The target is a cold shock domain-containing protein from Lachnospiraceae.

Target sequence: MSSLMDEYLSQDREWGVITRFDTTKGYGFIKSKKDGASYFVHKSQCRSGCPEYGYLVEFSVGINKKTGKEQAENIIVIETPPYRKRYR

Starting binder: SEREEYFRMFDYYLRQIRLLRAILKLLEEEGSEESEELQEMIRELIRIYFNIGMYYFELLEEEDEEEEEEEERIMEEAAEIYEGDEEENQ

The predicted pose of the binder on its target:
Amino acid sequence: MSSLMDEYLSQDREWGVITRFDTTKGYGFIKSKKDGASYFVHKSQCRSGCPEYGYLVEFSVGINKKTGKEQAENIIVIETPPYRKRYR
Amino acid sequence: SEREEYFRMFDYYLRQIRLLRAILKLLEEEGSEESEELQEMIRELIRIYFNIGMYYFELLEEEDEEEEEEEERIMEEAAEIYEGDEEENQ
Repeated sequence: MSSLMDEYLSQDREWGVITRFDTTKGYGFIKSKKDGASYFVHKSQCRSGCPEYGYLVEFSVGINKKTGKEQAENIIVIETPPYRKRYR
Repeated sequence: SEREEYFRMFDYYLRQIRLLRAILKLLEEEGSEESEELQEMIRELIRIYFNIGMYYFELLEEEDEEEEEEEERIMEEAAEIYEGDEEENQ
């Protein structure tokens, strides 16, 4: 508990938007608000709900152990507009 | 640059949402019926600010062929790694 909290506090956190997510396969992309880069996200890194297109999330960048590439890690959902994404 | 300005505007509105959500959480934890109308006003502000923030985000999200190609490569790799015994749709 405290060691996991310490890890979160020591990490650089970013906010971003889920731009793609295949709910059947369980992975997609987050576009970072910091620099606009897209980061791979797998559902195993989601801490507070199932990610979907348009979700605003907080995350950190780490290395995927299976691919060796950067990915979004420890994803926390900040805001969810599931039905009313961009009504006029 | 214009893109840096759009990132700053996007960041600004997301920070406002963070503050509004903190206030809303406190009001919800209090559970007062007197604050229900205020809570609804705050939820509506969050929706408005989210839409404004997304407007700037979409200005940043011009199609980038290189980014799309890289994402497709990553999706293909992920299919092989995470779906070893599953088949793709026809």

Nothing here rests on binding measurements; every structure and effect is a prediction.

The first variant is R21Q+M54R+E70I+E72H. The starting binder has no reliable placement on the target, so the old residues have no contacts to cite. The predicted effect is unfavorable for binding. The variant cannot be placed reliably either, which leaves the cause unexplained, and the starting design remains the incumbent.

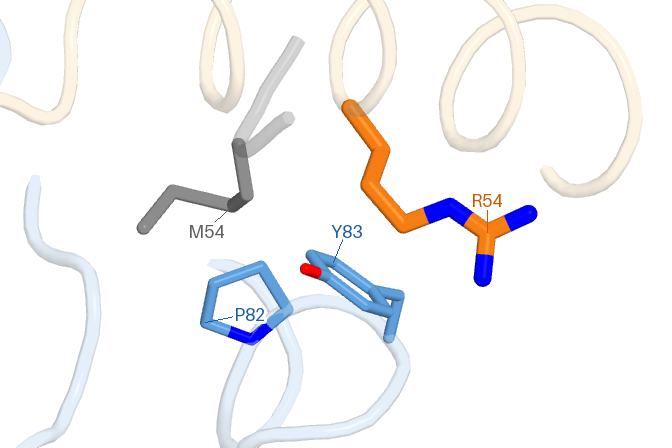
M54R near target P82 and Y83, with the old binder laid onto the new pose; close-ups show old side chains gray, new ones orange and target residues blue. The close-ups each come from a single predicted structure, whose polar contacts are dashed; a bond that most other predictions lack is treated as absent in the text.

D11S edits helix 1, where the aspartate likewise has no assignable partner. According to the prediction, this variant binds better than the incumbent, and it takes over. A defined pose emerges, with S11 hydrogen bonding to the backbone of target K33. A small hydroxyl plausibly approaches that backbone more easily than a carboxylate, which is costly to strip of water.

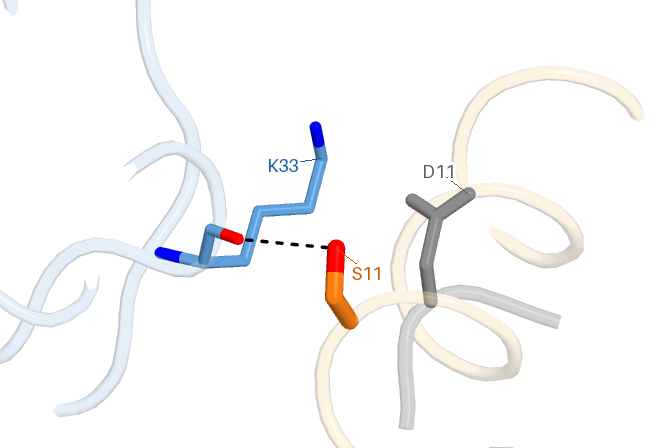
D11S beside target K33.

F50H replaces a helix 2 phenylalanine resting against target L56, E79, T80 and P81. Under this edit, predicted affinity moves sharply downward, so F50 stays. The pose becomes uncertain again, suggesting that at this stage the interface depends on the phenyl ring's nonpolar contact.

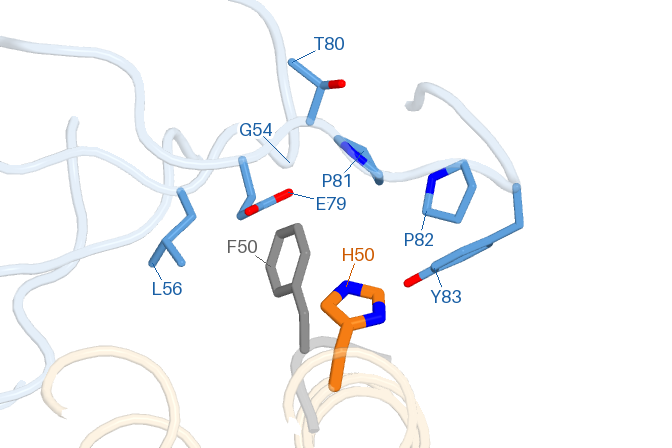
F50H laid onto the earlier design's pose, with target G54, L56 and E79 through Y83.

N51F+F57L edits two helix 2 residues: N51 grazes target P82, and F57 lies against target V17, T19 and K31. The expected effect on affinity is strongly beneficial, and both edits carry forward. L57 keeps all three partners, while F51 has no consistent one. Binder M54 gains target Y53, binder F50 reaches target P82, and binder R15 meets target K33. The smaller leucine may let the helix settle closer, though the pair's contributions cannot be separated.

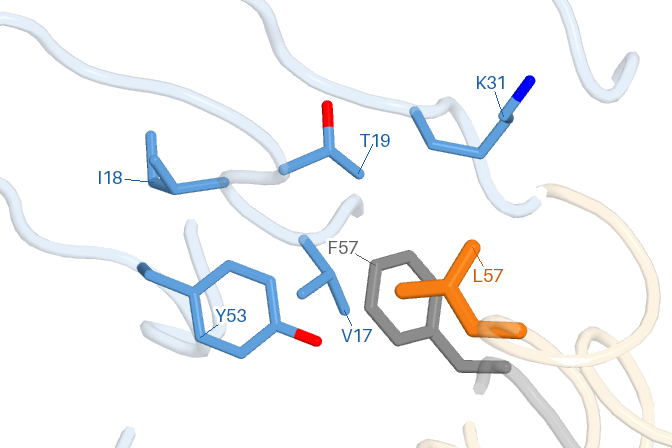
F57L with target V17, I18, T19, K31 and Y53.

In R47L+E58V+E67H+N89D, binder R47 touches target P82, and binder E58 hydrogen bonds to target Y53. E67, on helix 3, forms a salt bridge with target K31 and contacts target S38; loop residue N89 has no regular partner. Predicted binding suffers badly, and the incumbent stands. The pose shifts, and L47 and V58 lose their contacts. H67 still lies against target K31 and S38 and bonds to the target G36 backbone, but the salt bridge is gone. Giving up several interactions together probably contributes.

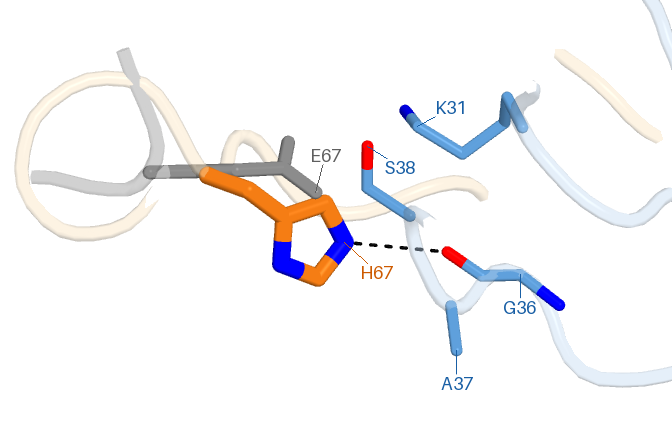
E67H with target K31, G36, A37 and S38.

Next is R15I+R21N+I46K. On helix 1, R15 touches target K33, while R21 lies along target I78 and E79, bonding to the former's backbone and pairing with the latter's charge. Binder I46 also touches target E79. The variant is predicted to bind worse than the incumbent and is dropped. I15 contacts target W15 and K33, and K46 takes up a salt bridge with target E79, but N21 retains only a hydrogen bond to that glutamate. Arginine's reach may be hard to replace, and binder F50 also loses target L56.

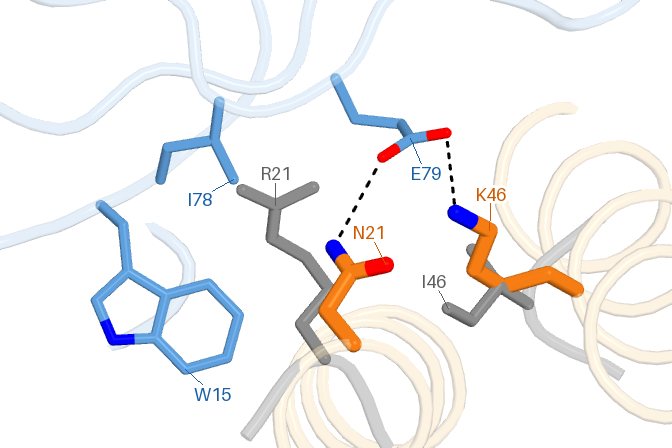
R21N and I46K with target W15, I78 and E79.

L57F+E72R+I74V alters the leucine against target V17, T19 and K31, a glutamate paired with target R20, and an isoleucine touching target F29. Modelled affinity falls steeply, and none of the edits is kept. V74 still meets target F29, but R72 puts a positive charge next to target R20, a likely penalty. F57 extends to target Y53 while binder M54 loses target Y53 and G54, so crowding may add to it.

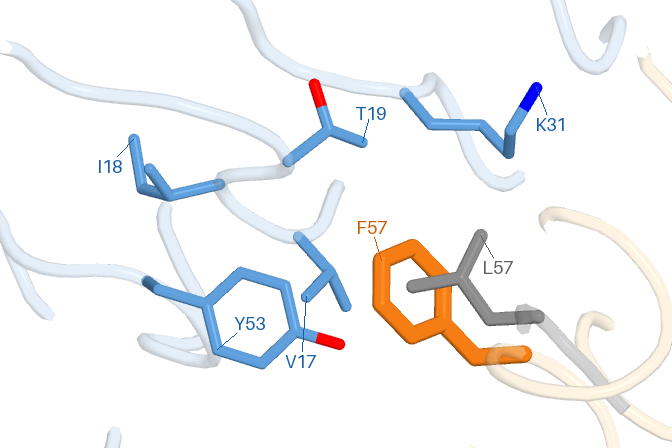
L57F with target V17, I18, T19, K31 and Y53.

In R18M+K25A+E72D, binder R18 lies against target W15, close to the like charge of target K33. Binder K25 has no lasting contact, and binder E72 pairs with target R20. The computed effect on affinity is beneficial, making this the incumbent. M18 contacts both target W15 and K33, D72 preserves the salt bridge, and A25 stays clear. Methionine plausibly suits the indole ring and the lysine's hydrocarbon stem while removing repulsion, though it is not tested alone.

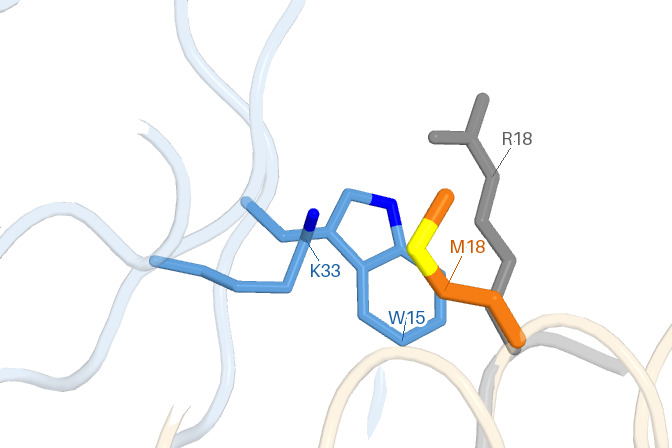
R18M with target W15 and K33.

F7L+F50H+E61S involves three contacting residues. Binder F7 touches target K33, D35 and G36; F50 covers target L56 and E79 through P82; and E61 touches target T19 and pairs with target K31. The prediction is roughly neutral for binding, so the incumbent stays. L7 keeps only target D35, and S61 disengages. H50 gives up target L56 but hydrogen bonds to the target G54 backbone, and binder I17 picks up target L56. This better-established interface apparently tolerates the histidine that the earlier one did not.

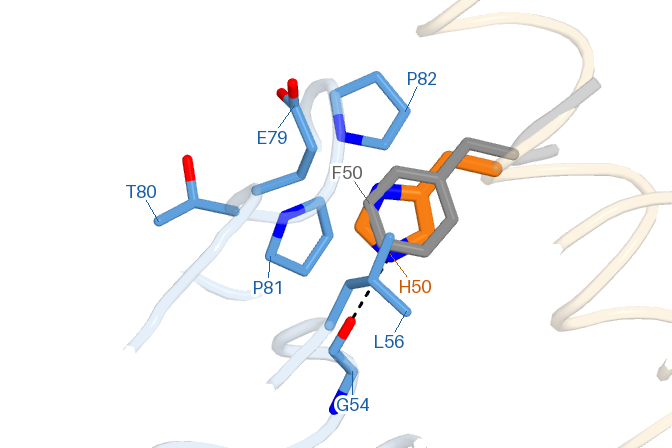
F50H with target G54, L56 and E79 through P82.

R15M+F50Y changes the same phenylalanine, plus a binder arginine now sitting near the positive charge of target K33. According to the prediction, it binds about as well as the incumbent, which is retained. M15 only skims that lysine. Y50 bonds to the target G54 backbone and keeps target L56, P81 and P82, but loses target E79 and T80. The new bond and the lost contacts may offset each other.

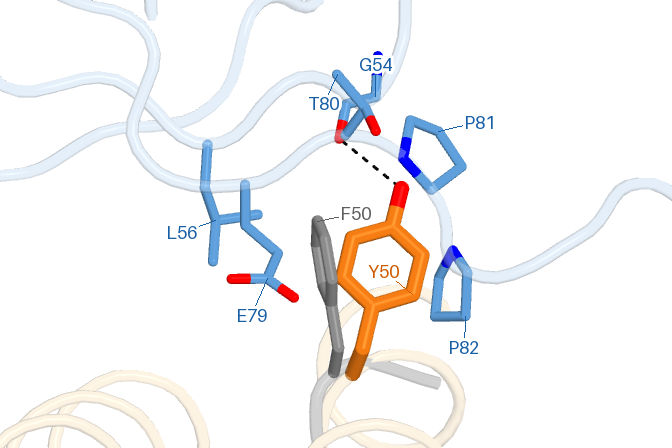
F50Y with target G54, L56 and E79 through P82.

E67Q takes the charge off the glutamate that pairs with target K31 and touches target S38. Predicted affinity hardly moves, and E67 stays. Q67 hydrogen bonds to the same lysine and still touches the serine, so a neutral polar partner seems sufficient here.

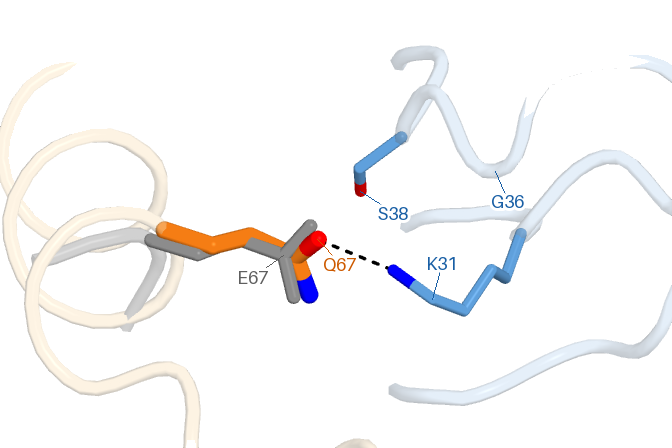
E67Q with target K31, G36 and S38.

A79G trims a helix 3 residue whose backbone hydrogen bonds to target Y27. No appreciable effect on affinity is expected, and the edit is not adopted. G79 keeps the bond, as one would expect of a main-chain interaction, and binder M75 adds another to the same tyrosine. The methyl group appears dispensable.

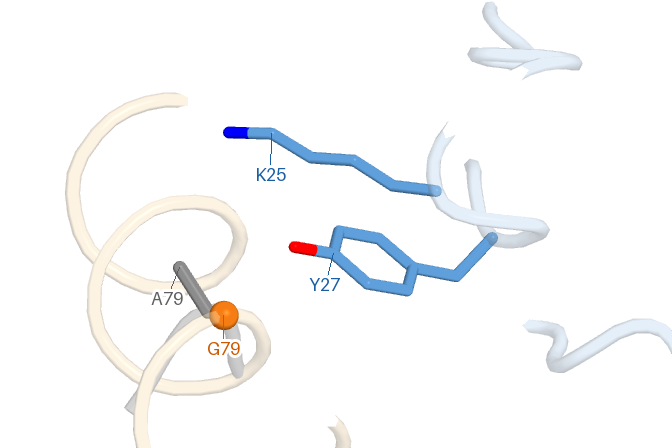
A79G with target K25 and Y27.

In I17L+A78L+Y82E+E83M, binder I17 touches target W15, and A78 nestles against target Y27 and F40. Binder Y82 contacts target Y27, F40, H42 and K66 and hydrogen bonds to target N64, while E83 brushes target K25. The predicted result is strongly unfavorable, and the variant is discarded. L17 adds target L56 and M83 makes no stable contact. E82 only grazes target Y27 and H42, L78 trades target Y27 for T67, and binder A79 loses its backbone bond. Removing a ring from this aromatic patch while adding bulk beside it is the likeliest explanation.

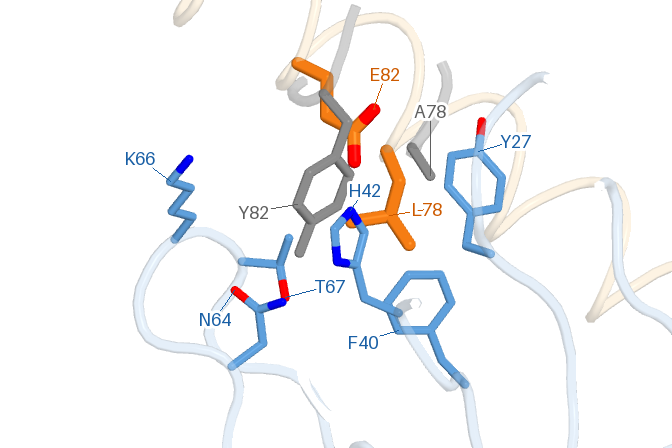
Y82E and A78L with target Y27, F40, H42, N64, K66 and T67.

D85A removes a loop aspartate that forms a salt bridge with target K66. The variant is predicted to bind much like the incumbent and does not replace it. A85 has no partner, while binder I81 gains target T67. A salt bridge from a potentially mobile loop may simply be worth little.

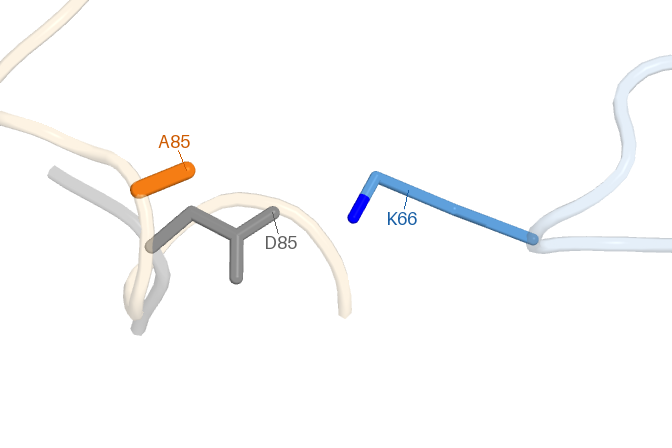
D85A beside target K66.

F10I+L14R edits neighboring turns of helix 1, where F10 contacts target V17, K31 and K33, and L14 contacts target K33 and L56. Under this pair, modelled affinity plunges, so both original residues stay. No dependable pose remains. Pushing an arginine into a largely nonpolar contact near a lysine could explain that, as could losing the phenyl ring.

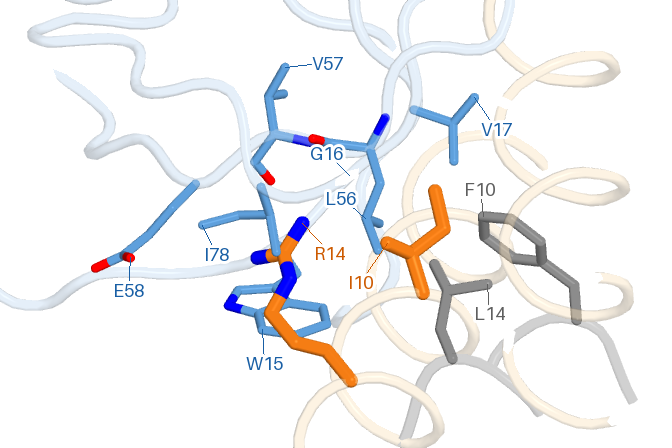
F10I and L14R laid onto the earlier design's pose, with target W15, G16, V17, L56, V57, E58 and I78.

E58M+E61N+E71R replaces three binder glutamates. E58 bonds to target Y53, and E61 engages target T19 and K31. E71 lies against target R20 and F29, pairing with the arginine and hydrogen bonding to target S38. The expected effect on affinity is severely detrimental, and the incumbent holds. Again the binder cannot be placed with confidence. Since serine at 61 was tolerated, suspicion falls mainly on reversing the charge beside target R20, with the loss of binder E58 another candidate.

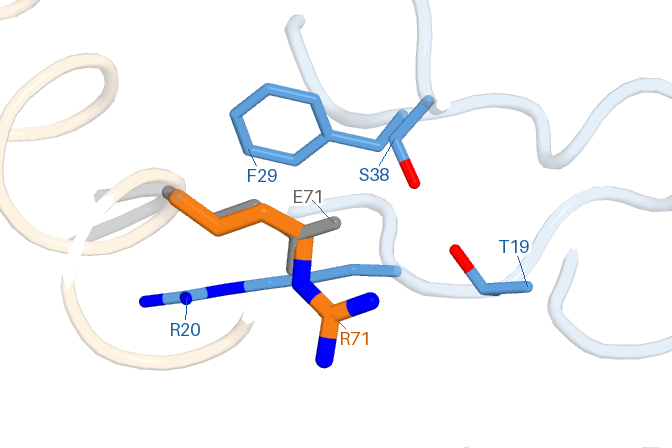
E71R with target T19, R20, F29 and S38.

L57F+D72E restores two starting residues, replacing the leucine against target V17, T19 and K31 and the aspartate paired with target R20. This is predicted to be very unfavorable for binding and is not kept. E72 maintains the salt bridge, although binder E71 lies less closely against that arginine. F57 again reaches target Y53 as binder M54 loses it. The recurrence suggests that phenylalanine is too bulky here, even though it contacts more residues.

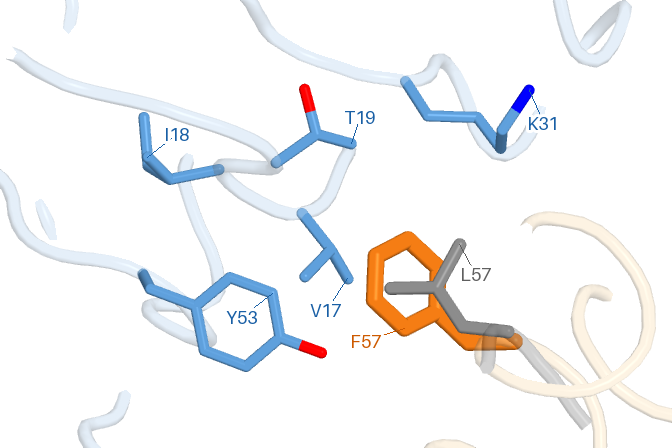
L57F with target V17, I18, T19, K31 and Y53.

In F50H+G53A+E61I+E68Q, binder F50 covers target L56 and E79 through P82, and binder G53 has no consistent contact. E61 engages target T19 and K31, and E68 skims target R20. According to the prediction, the variant binds better and becomes the incumbent. H50 again swaps target L56 for a bond to the target G54 backbone. I61 keeps target T19 without the salt bridge, while A53 and Q68 behave like their predecessors. Binder L14, I17 and M54 gain target V17, L56 and Y83, respectively. Closer nonpolar contact and a helix stabilized by alanine may both help, but no single edit can take the credit.

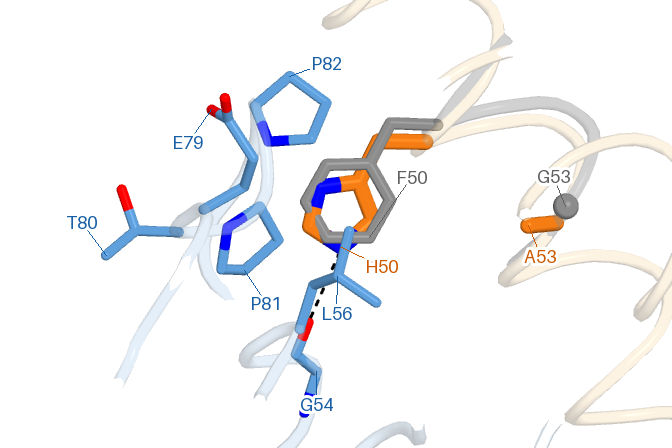
F50H and G53A with target G54, L56 and E79 through P82.

F10Y+M18V+R47L+I74N changes binder F10 against target V17, M18 against target W15 and K33, R47 against target P82, and I74 against target F29 and F40. Predicted affinity moves downward, and the incumbent is unchanged. Y10 adds hydrogen bonds to the backbone of target V17 and K31, and L47 keeps its proline contact. V18 loses target K33, however, and N74 loses target F40 while bonding to target K69. The new polar bonds apparently fail to repay the lost nonpolar contact.

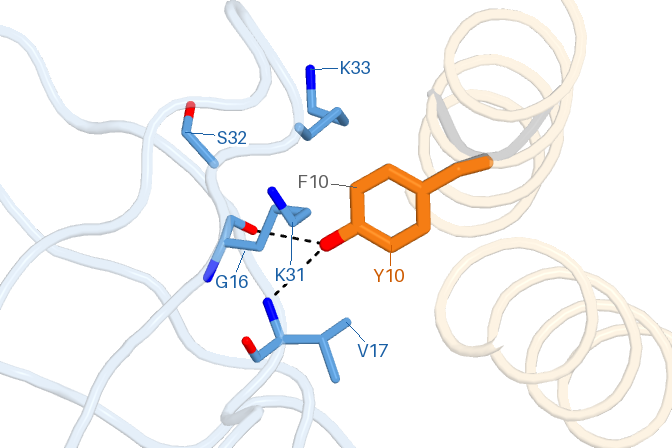
F10Y with target G16, V17, K31, S32 and K33.

The best design overall carries D11S+R18M+K25A+F50H+N51F+G53A+F57L+E61I+E68Q+E72D. It has a confidently modelled interface and is predicted to bind far better than the start.

Final binder: SEREEYFRMFSYYLRQIMLLRAILALLEEEGSEESEELQEMIRELIRIYHFIAMYYLELLIEEDEEEQEEEDRIMEEAAEIYEGDEEENQ

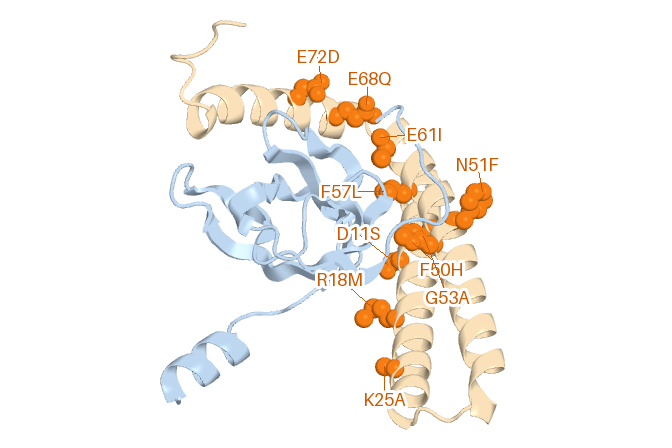
The final complex, with the target pale blue, the binder pale orange and side chains that differ from the start as orange spheres.

The predictions favor an interface shared across all three binder helices. On helix 1, they favor serine at 11 for the target K33 backbone, the one improvement isolated by a single edit. Nonpolar F10, L14, I17 and M18 cover target W15, V17, K33 and L56, and the long arginine at 21 reaches target I78 and E79.

On helix 2, they favor a ring at 50 against target P81 and P82, with histidine acceptable only once the surrounding interface is established. Leucine is preferred to phenylalanine at 57, apparently leaving binder M54 room to meet target Y53. Binder E58, which bonds to that tyrosine, looks worth keeping.

On helix 3, they favor acids at 71 and 72 facing target R20, and a nonpolar 74, a small 78 and an aromatic 82 over target Y27, F29 and F40. The salt bridges from binder positions 61, 67 and 85 appear optional.

The changes to avoid, judging mostly from combined edits, are positive charge facing target R20, extra bulk at binder 57 or 78, and polar or charged replacements at binder 14, 74 and 82.